# Swaps across a nanobody interface with a MoaD/ThiS family protein

The target is a MoaD/ThiS family protein, and the binder is a nanobody. Residues are numbered sequentially along each chain.

Target sequence: MPIHVKLFGDLRKKVDETISGTASLRLNVDDPEIERISDFLKKFNIGENEVYHIFVNTRYAGLTKKVKDGDKVSLFPANMSVLYKWYFKREENE

Starting nanobody sequence: QVQLVESGGGLVQVGGSLRLSCVVSGSFDNPILYGWYRQAPGKRREMVADIFSNGRIDYAGSVKGRFTISRDNAKKTSYLQMNNVKPEDTGVYYCRLLYRTAYWGQGTQVTVSS

Here is the predicted structure of the unmutated complex.
Amino acid sequence: MPIHVKLFGDLRKKVDETISGTASLRLNVDDPEIERISDFLKKFNIGENEVYHIFVNTRYAGLTKKVKDGDKVSLFPANMSVLYKWYFKREENE
Amino acid sequence: QVQLVESGGGLVQVGGSLRLSCVVSGSFDNPILYGWYRQAPGKRREMVADIFSNGRIDYAGSVKGRFTISRDNAKKTSYLQMNNVKPEDTGVYYCRLLYRTAYWGQGTQVTVSS
């Protein structure tokens, strides 16, 4: 069940330790063990306390949110609270 | 274009051993993980083992201590060593690669018989 995940900030390093720059890391994840946001975090050893904001299809979501084929998921670290406002503004204008 | 080819499946007796291989061809940078999944008839495909680029390895509880995943980055190959196999290990085994998207092999049948 493919979902489209964007990782921001230092969350990107949990997936690719060599990542550089500031652009989000985009993944197309097709993993039958991932049914909820929390399953994705567990898979990539991302602590629940390291994720401050979760969005699914531009709507705010929690750790237990079920994901489905085609969902767009964005994960923001604790130190990027200001940047999620820019993310929402961009999605609304697009 | 990335292609994954599994080999090494077949018939194995209960308590026996089998080694599966997955050779990846095509152009890509270092993968995020190599994995092995399996599907028994009438069941959902389930994780067996994942090996991550940083060396972390995850096993399904049902295979921990019996199966070992490894990889050879130079050969673009991952391996699943299956020891002390049980009837419940019967199924189609799929290798996978995650780079920026997930890639799956076509699967290789493993049948455990008494």

The structures were predicted, not measured, and every effect on binding described here is likewise a computed judgement, drawn from how a structure prediction model rated the interface.

## Position 29 in CDR1

The first design carried the swap D29G, in the binder's CDR1. D29G left the binder's predicted hold on the target tighter than in the starting design, and it became the working design. Neither the aspartate nor the glycine made a steady contact with the target. The one recorded gain was elsewhere: the binder's R44, already in a salt bridge with target E35, added a hydrogen bond to the backbone of target P32. The contacts do not show how a change at position 29 would bring that about.

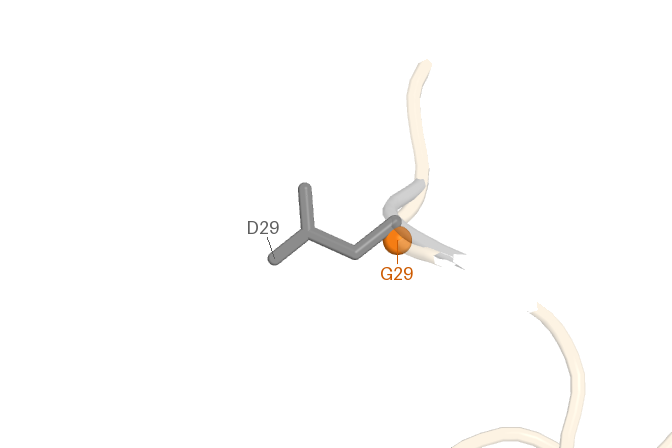
Close-up of D29G, with the old side chain in gray and the new one in orange; no target residue, which would be blue, is close enough to be drawn. These views use one predicted model apiece and draw its polar contacts as dashes; a bond that most other predictions lack is treated as absent in the text.

## CDR2 and its neighbors on the target

The next design carried N54Y, in CDR2. What N54Y produced, where the target was concerned, was far weaker predicted binding than in the working design, which therefore stood. N54 had made only slight contact with target E17. With tyrosine there, the model could not settle on a reliable placement of the binder, so there were no new contacts to interpret. Tyrosine is much bulkier than asparagine, and crowding is a plausible reason for the loss.

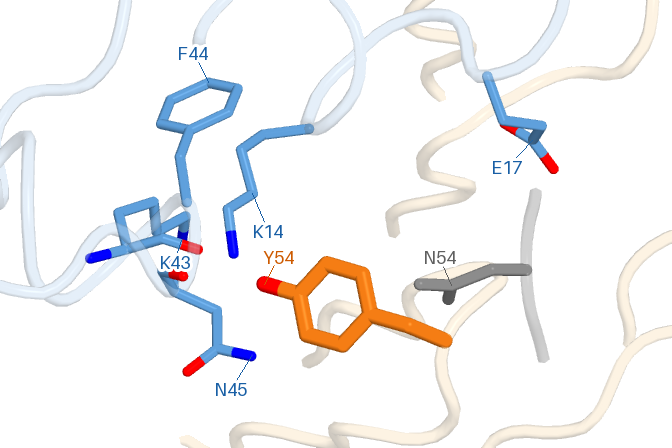
Close-up of N54Y, with target residues K14, E17, K43, F44 and N45.

Two swaps came together in the next design, F52W/Y99W, the first in CDR2 and the second in CDR3. With F52W/Y99W, the binder was predicted to hold the target far less firmly than the working design did, and the pair was dropped. F52 had packed against target K43 and F44, while Y99 had only grazed target L27. The predicted complex was too uncertain to show what either tryptophan did. Both swaps enlarge an aromatic side chain, but this design alone cannot say which one did the harm.

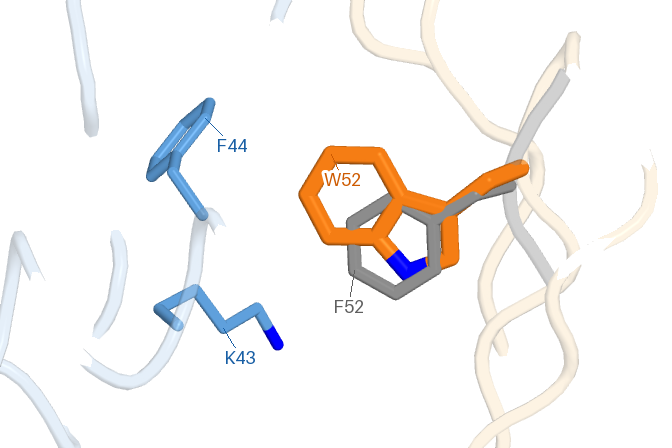
Close-up of F52W, with target residues K43 and F44.

R56V changed another CDR2 residue. With R56V in place, predicted binding fell steeply from that of the working design, which was retained. The arginine's side chain had hydrogen-bonded to the backbone of target K43. Valine's side chain is nonpolar and cannot make such a bond, which probably contributed to the loss. No dependable arrangement was predicted for the variant, so its own contacts remain unknown.

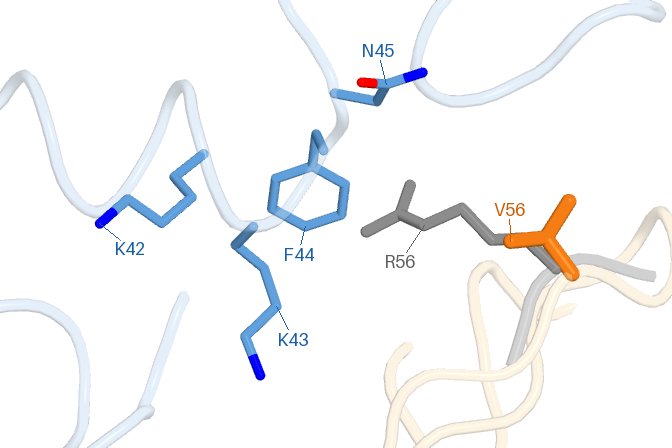
Close-up of R56V, the variant laid onto the earlier design's pose, with target residues K42, K43, F44 and N45.

## The arginines of CDR3

R96D reversed the charge of a CDR3 side chain. R96D left the binder's hold on the target far looser, by prediction, than that of the working design, so it was not kept. R96 had formed a salt bridge with target D31 and a hydrogen bond to the backbone of target D30. An aspartate would set negative charge against the acidic D31, a likely reason for the drop. The model gave no trustworthy position for the altered binder.

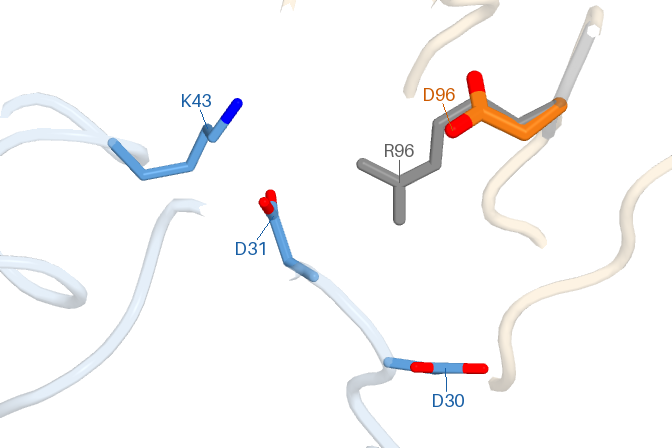
Close-up of R96D, the variant laid onto the earlier design's pose, with target residues D30, D31 and K43.

R100Q changed a second CDR3 arginine. What R100Q produced, where the target was concerned, was much weaker predicted binding, and the working design did not change. R100 had formed a salt bridge with target D16, packed against target L25, and paired backbone to backbone with target N28. Glutamine is polar but uncharged, so it cannot replace the salt bridge, and that may explain much of the loss. The predicted pose was too unsure to show which other contacts survived.

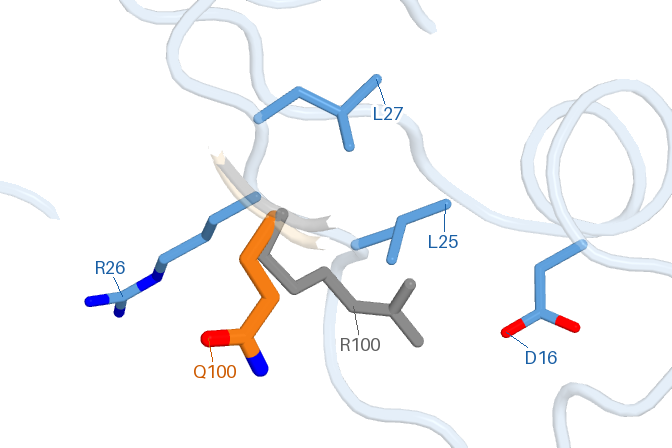
Close-up of R100Q, with target residues D16, L25, R26 and L27.

## CDR2 against K43 and F44

F52W was then made alone, again on the working design. With F52W, the binder was predicted to hold the target less firmly, so phenylalanine stayed. The tryptophan still packed against target K43 and F44, as F52 had, so the listed contacts do not explain the drop; its larger size may have fitted less well. The loss was smaller than with F52W/Y99W, which suggests that Y99W added harm, either by itself or in combination.

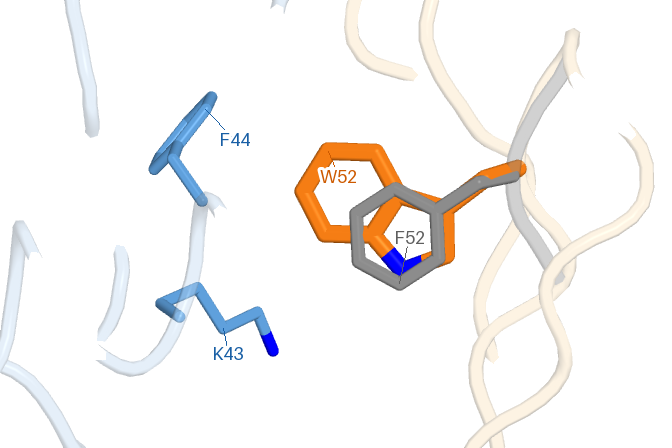
Close-up of F52W made alone, with target residues K43 and F44.

R56Q returned to the arginine in CDR2. With R56Q in place, predicted binding dropped sharply below that of the working design, and R56 was kept. The arginine's hydrogen bond to the backbone of target K43 was again what stood to be lost. Glutamine can form hydrogen bonds, so polarity alone seems insufficient here; arginine's greater length or its charge may matter. With no reliable pose, the contacts could not decide between them.

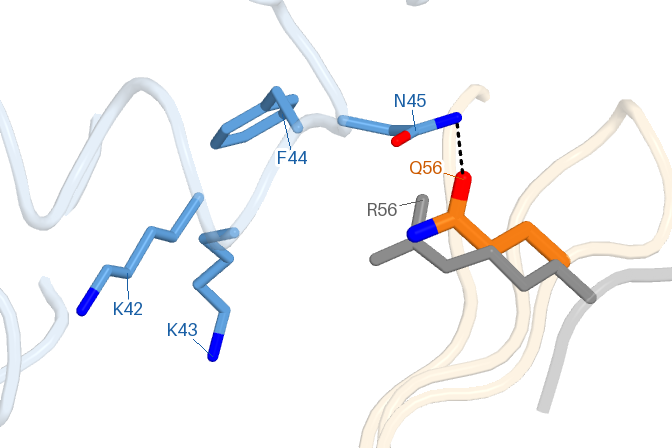
Close-up of R56Q, with target residues K42, K43, F44 and N45.

## CDR3 along D30, D31 and F44

R96K kept a positive charge at position 96 of CDR3. R96K left the binder's predicted hold on the target tighter than in the working design, and lysine was carried forward. Like R96, K96 formed a salt bridge with target D31 and a hydrogen bond to the backbone of target D30. Retaining the charge opposite D31 fits the retained binding, but the unchanged contacts do not explain why lysine scored above arginine.

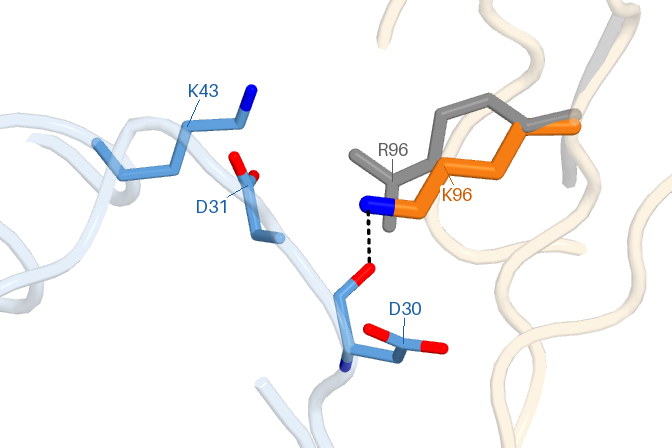
Close-up of R96K, with target residues D30, D31 and K43.

A102D placed an acidic side chain further along CDR3. What A102D produced, where the target was concerned, was tighter predicted binding, and it joined the working design. A102 had packed against target D30 and paired backbone to backbone with target N28. D102 kept both contacts, touched target V29, and added a side-chain hydrogen bond to the backbone of D30, which may have helped.

Other contacts moved as well. The binder's L33 now packed against target F44, Y37 against D31, and N54 hydrogen-bonded to E17. In exchange, F52 lost its packing on K43, K96 lost its bond to the D30 backbone, and the binder's D50 no longer sat near the like-charged D31.

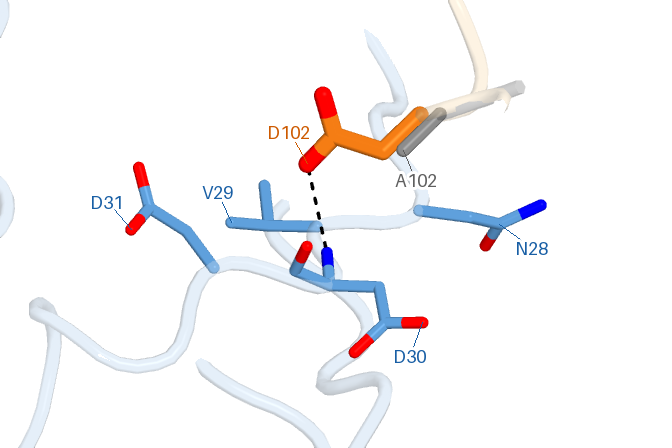
Close-up of A102D, with target residues N28, V29, D30 and D31.

L98K replaced a nonpolar CDR3 side chain with a charged one. With L98K, the binder was predicted to hold the target far less firmly than the working design, which went on unaltered. L98 had packed against the aromatic ring of target F44. Lysine's charge is poorly suited to a nonpolar contact of this kind, which is a reasonable explanation for the fall. The variant's placement was too doubtful to reveal any substitute contact.

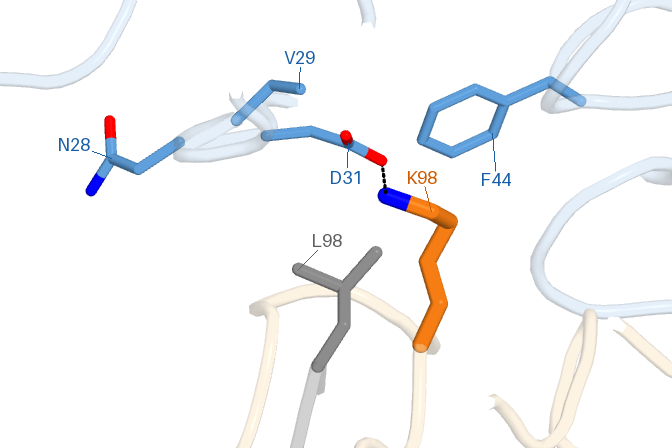
Close-up of L98K, with target residues N28, V29, D31 and F44.

## From CDR2 to CDR3

S53G changed a small CDR2 residue. With S53G in place, predicted binding stayed about level with that of the working design, and the swap was not adopted. Neither serine nor glycine made a steady contact with the target. The binder's I32 gained packing on target F44, but this brought no clear predicted benefit. Position 53 appears to matter little when the choice is between these two small residues.

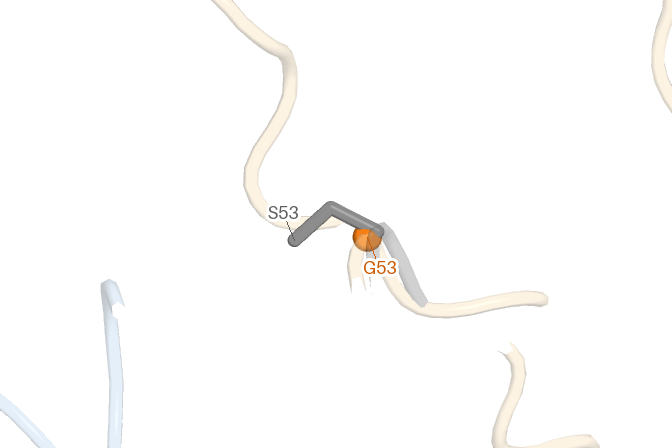
Close-up of S53G; no target residue is close enough to be drawn.

R100T came back to the CDR3 arginine. R100T left the binder's predicted hold on the target looser than in the working design, so R100 remained. Threonine kept the backbone pairing with target N28 but lost both the salt bridge with D16 and the packing on L25. It is shorter than arginine and uncharged, which fits those losses. New packing by the binder's R56 on target N45 evidently did not make up for them.

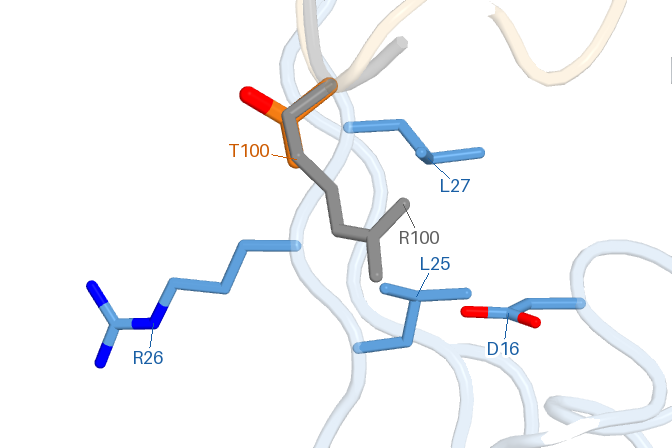
Close-up of R100T, with target residues D16, L25, R26 and L27.

I32F/R100V joined a CDR1 swap to one in CDR3. What I32F/R100V produced, where the target was concerned, was far weaker predicted binding, and neither swap was kept. I32 had packed against target V15, and R100 had its salt bridge with D16. Valine carries no charge to meet D16, a probable part of the problem. The share due to I32F is unknown, since it was not made alone and the pair gave no dependable pose.

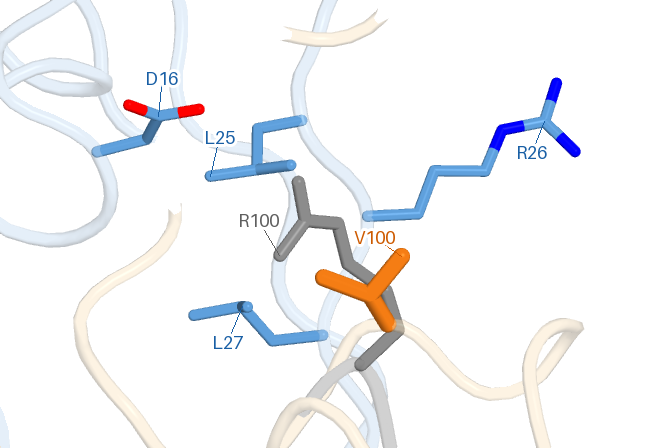
Close-up of R100V, with target residues D16, L25, R26 and L27.

## Across the three loops

D58L/K96R combined a CDR2 swap with a return to arginine in CDR3. With D58L/K96R, the binder was predicted to hold the target more firmly, and both swaps entered the working design. D58 had made no steady contact; L58 came just within reach of target K43. R96 kept the salt bridge with D31 and also packed against it, despite the like charge of nearby K43.

Elsewhere, F52 regained its packing on K43 and R56 packed against N45, while Y37 lost its contacts with D31 and N54 its hydrogen bond to E17. D50 again lay near the like-charged D31. The gain belongs to the pair, as neither swap was isolated.

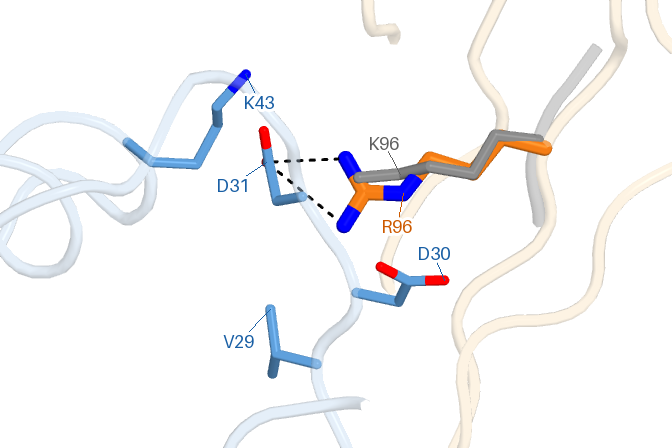
Close-up of K96R, with target residues V29, D30, D31 and K43.

L33A trimmed a nonpolar CDR1 side chain. With L33A in place, predicted binding fell below that of the working design, and leucine was retained. L33 had packed against target F44, whereas A33 made no steady contact. Alanine's smaller size probably accounts for the lost packing. A new hydrogen bond from the binder's Y37 to target D31 did not offset the change.

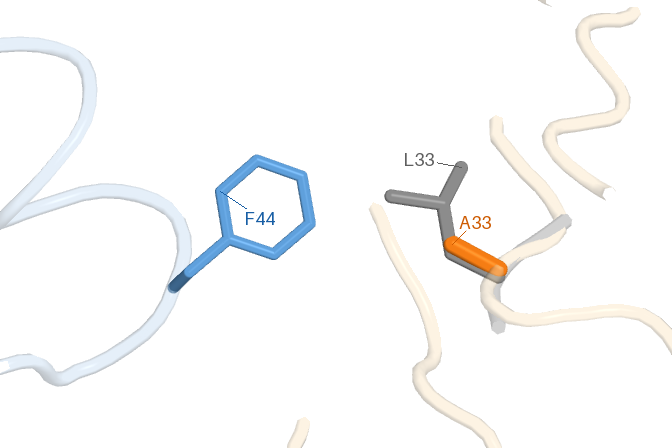
Close-up of L33A, with target residue F44.

N54H revisited the CDR2 position facing target E17. N54H left the binder's predicted hold on the target about as it was, and asparagine stayed in the working design. Histidine packed against E17, where N54 had made only slight contact, but L33 lost its packing on F44. These opposing changes may have roughly cancelled out.

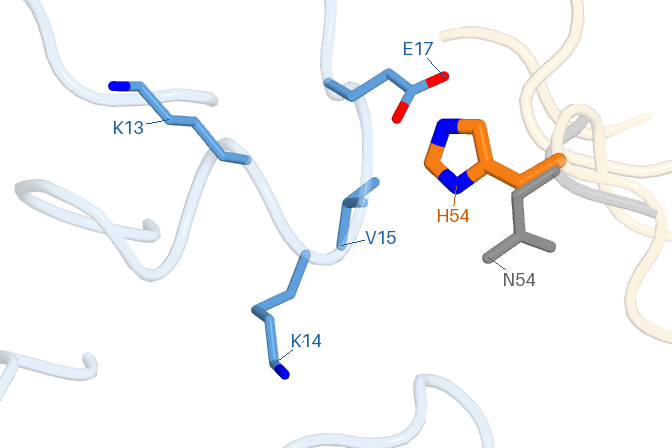
Close-up of N54H, with target residues K13, K14, V15 and E17.

D102S exchanged the CDR3 aspartate for a smaller, uncharged residue. What D102S produced, where the target was concerned, was weaker predicted binding, so D102 was kept. Serine preserved the backbone pairing with target N28, the packing on D30 and the side-chain hydrogen bond to the D30 backbone. It even added one to the N28 backbone, and Y37 gained a hydrogen bond to D31. The contacts therefore do not explain the loss.

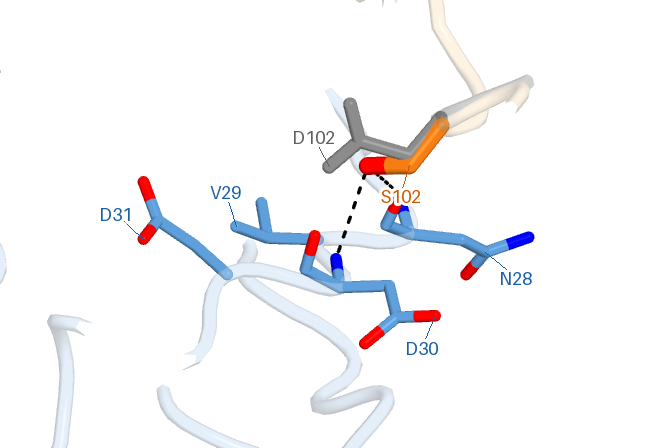
Close-up of D102S, with target residues N28, V29, D30 and D31.

## The resulting complex

The best design overall was the one reached with D58L/K96R. It differs from the starting nanobody by D29G, D58L and A102D, position 96 having returned to arginine, and its predicted binding is far stronger than the start's.

Final nanobody sequence: QVQLVESGGGLVQVGGSLRLSCVVSGSFGNPILYGWYRQAPGKRREMVADIFSNGRILYAGSVKGRFTISRDNAKKTSYLQMNNVKPEDTGVYYCRLLYRTDYWGQGTQVTVSS

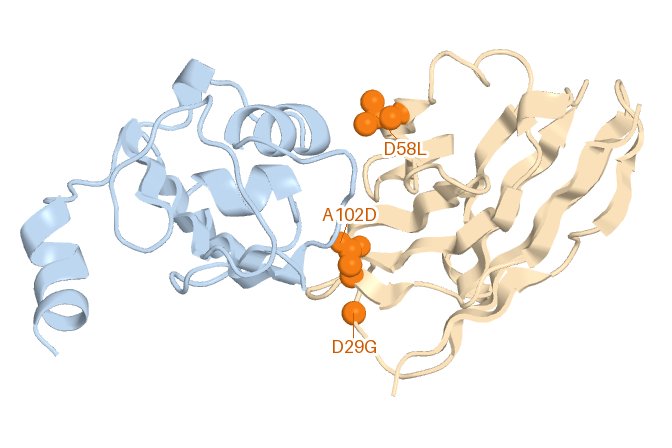
The whole final complex, with the target in pale blue, the binder in pale orange, and the side chains that differ from the start as orange spheres.

## What this target wants from a binder

The predictions favor positive charge in CDR3 where the target is acidic. Position 100 wants arginine, to meet D16: glutamine and threonine both weakened predicted binding, as did valine when paired with I32F. Position 96 wants arginine or lysine opposite D31, and aspartate should be avoided. The choice between the two basic residues is unsettled, because arginine's return came together with D58L.

Around F44, the predictions favor nonpolar side chains of sufficient size: leucine at 98 rather than lysine, and leucine at 33 rather than alanine. At 52, phenylalanine is preferred to tryptophan. Tryptophan at 99 is also best avoided, though it was tried only alongside F52W.

At 56, arginine is favored for its bond to the K43 backbone; neither valine nor glutamine was an adequate replacement. Aspartate at 102 is preferred to alanine and serine, for reasons the contacts only partly show. Position 54 tolerates asparagine or histidine beside E17, but not tyrosine, and position 53 accepts serine or glycine.

Glycine at 29 is favored without a contact to explain it, and leucine at 58 has support only as part of a pair. Y37, R44, M47, D50 and W104 also contribute predicted contacts, among them R44's salt bridge with E35 and D50's with K43. None of these five was swapped, so keeping them is the cautious choice, not a tested one.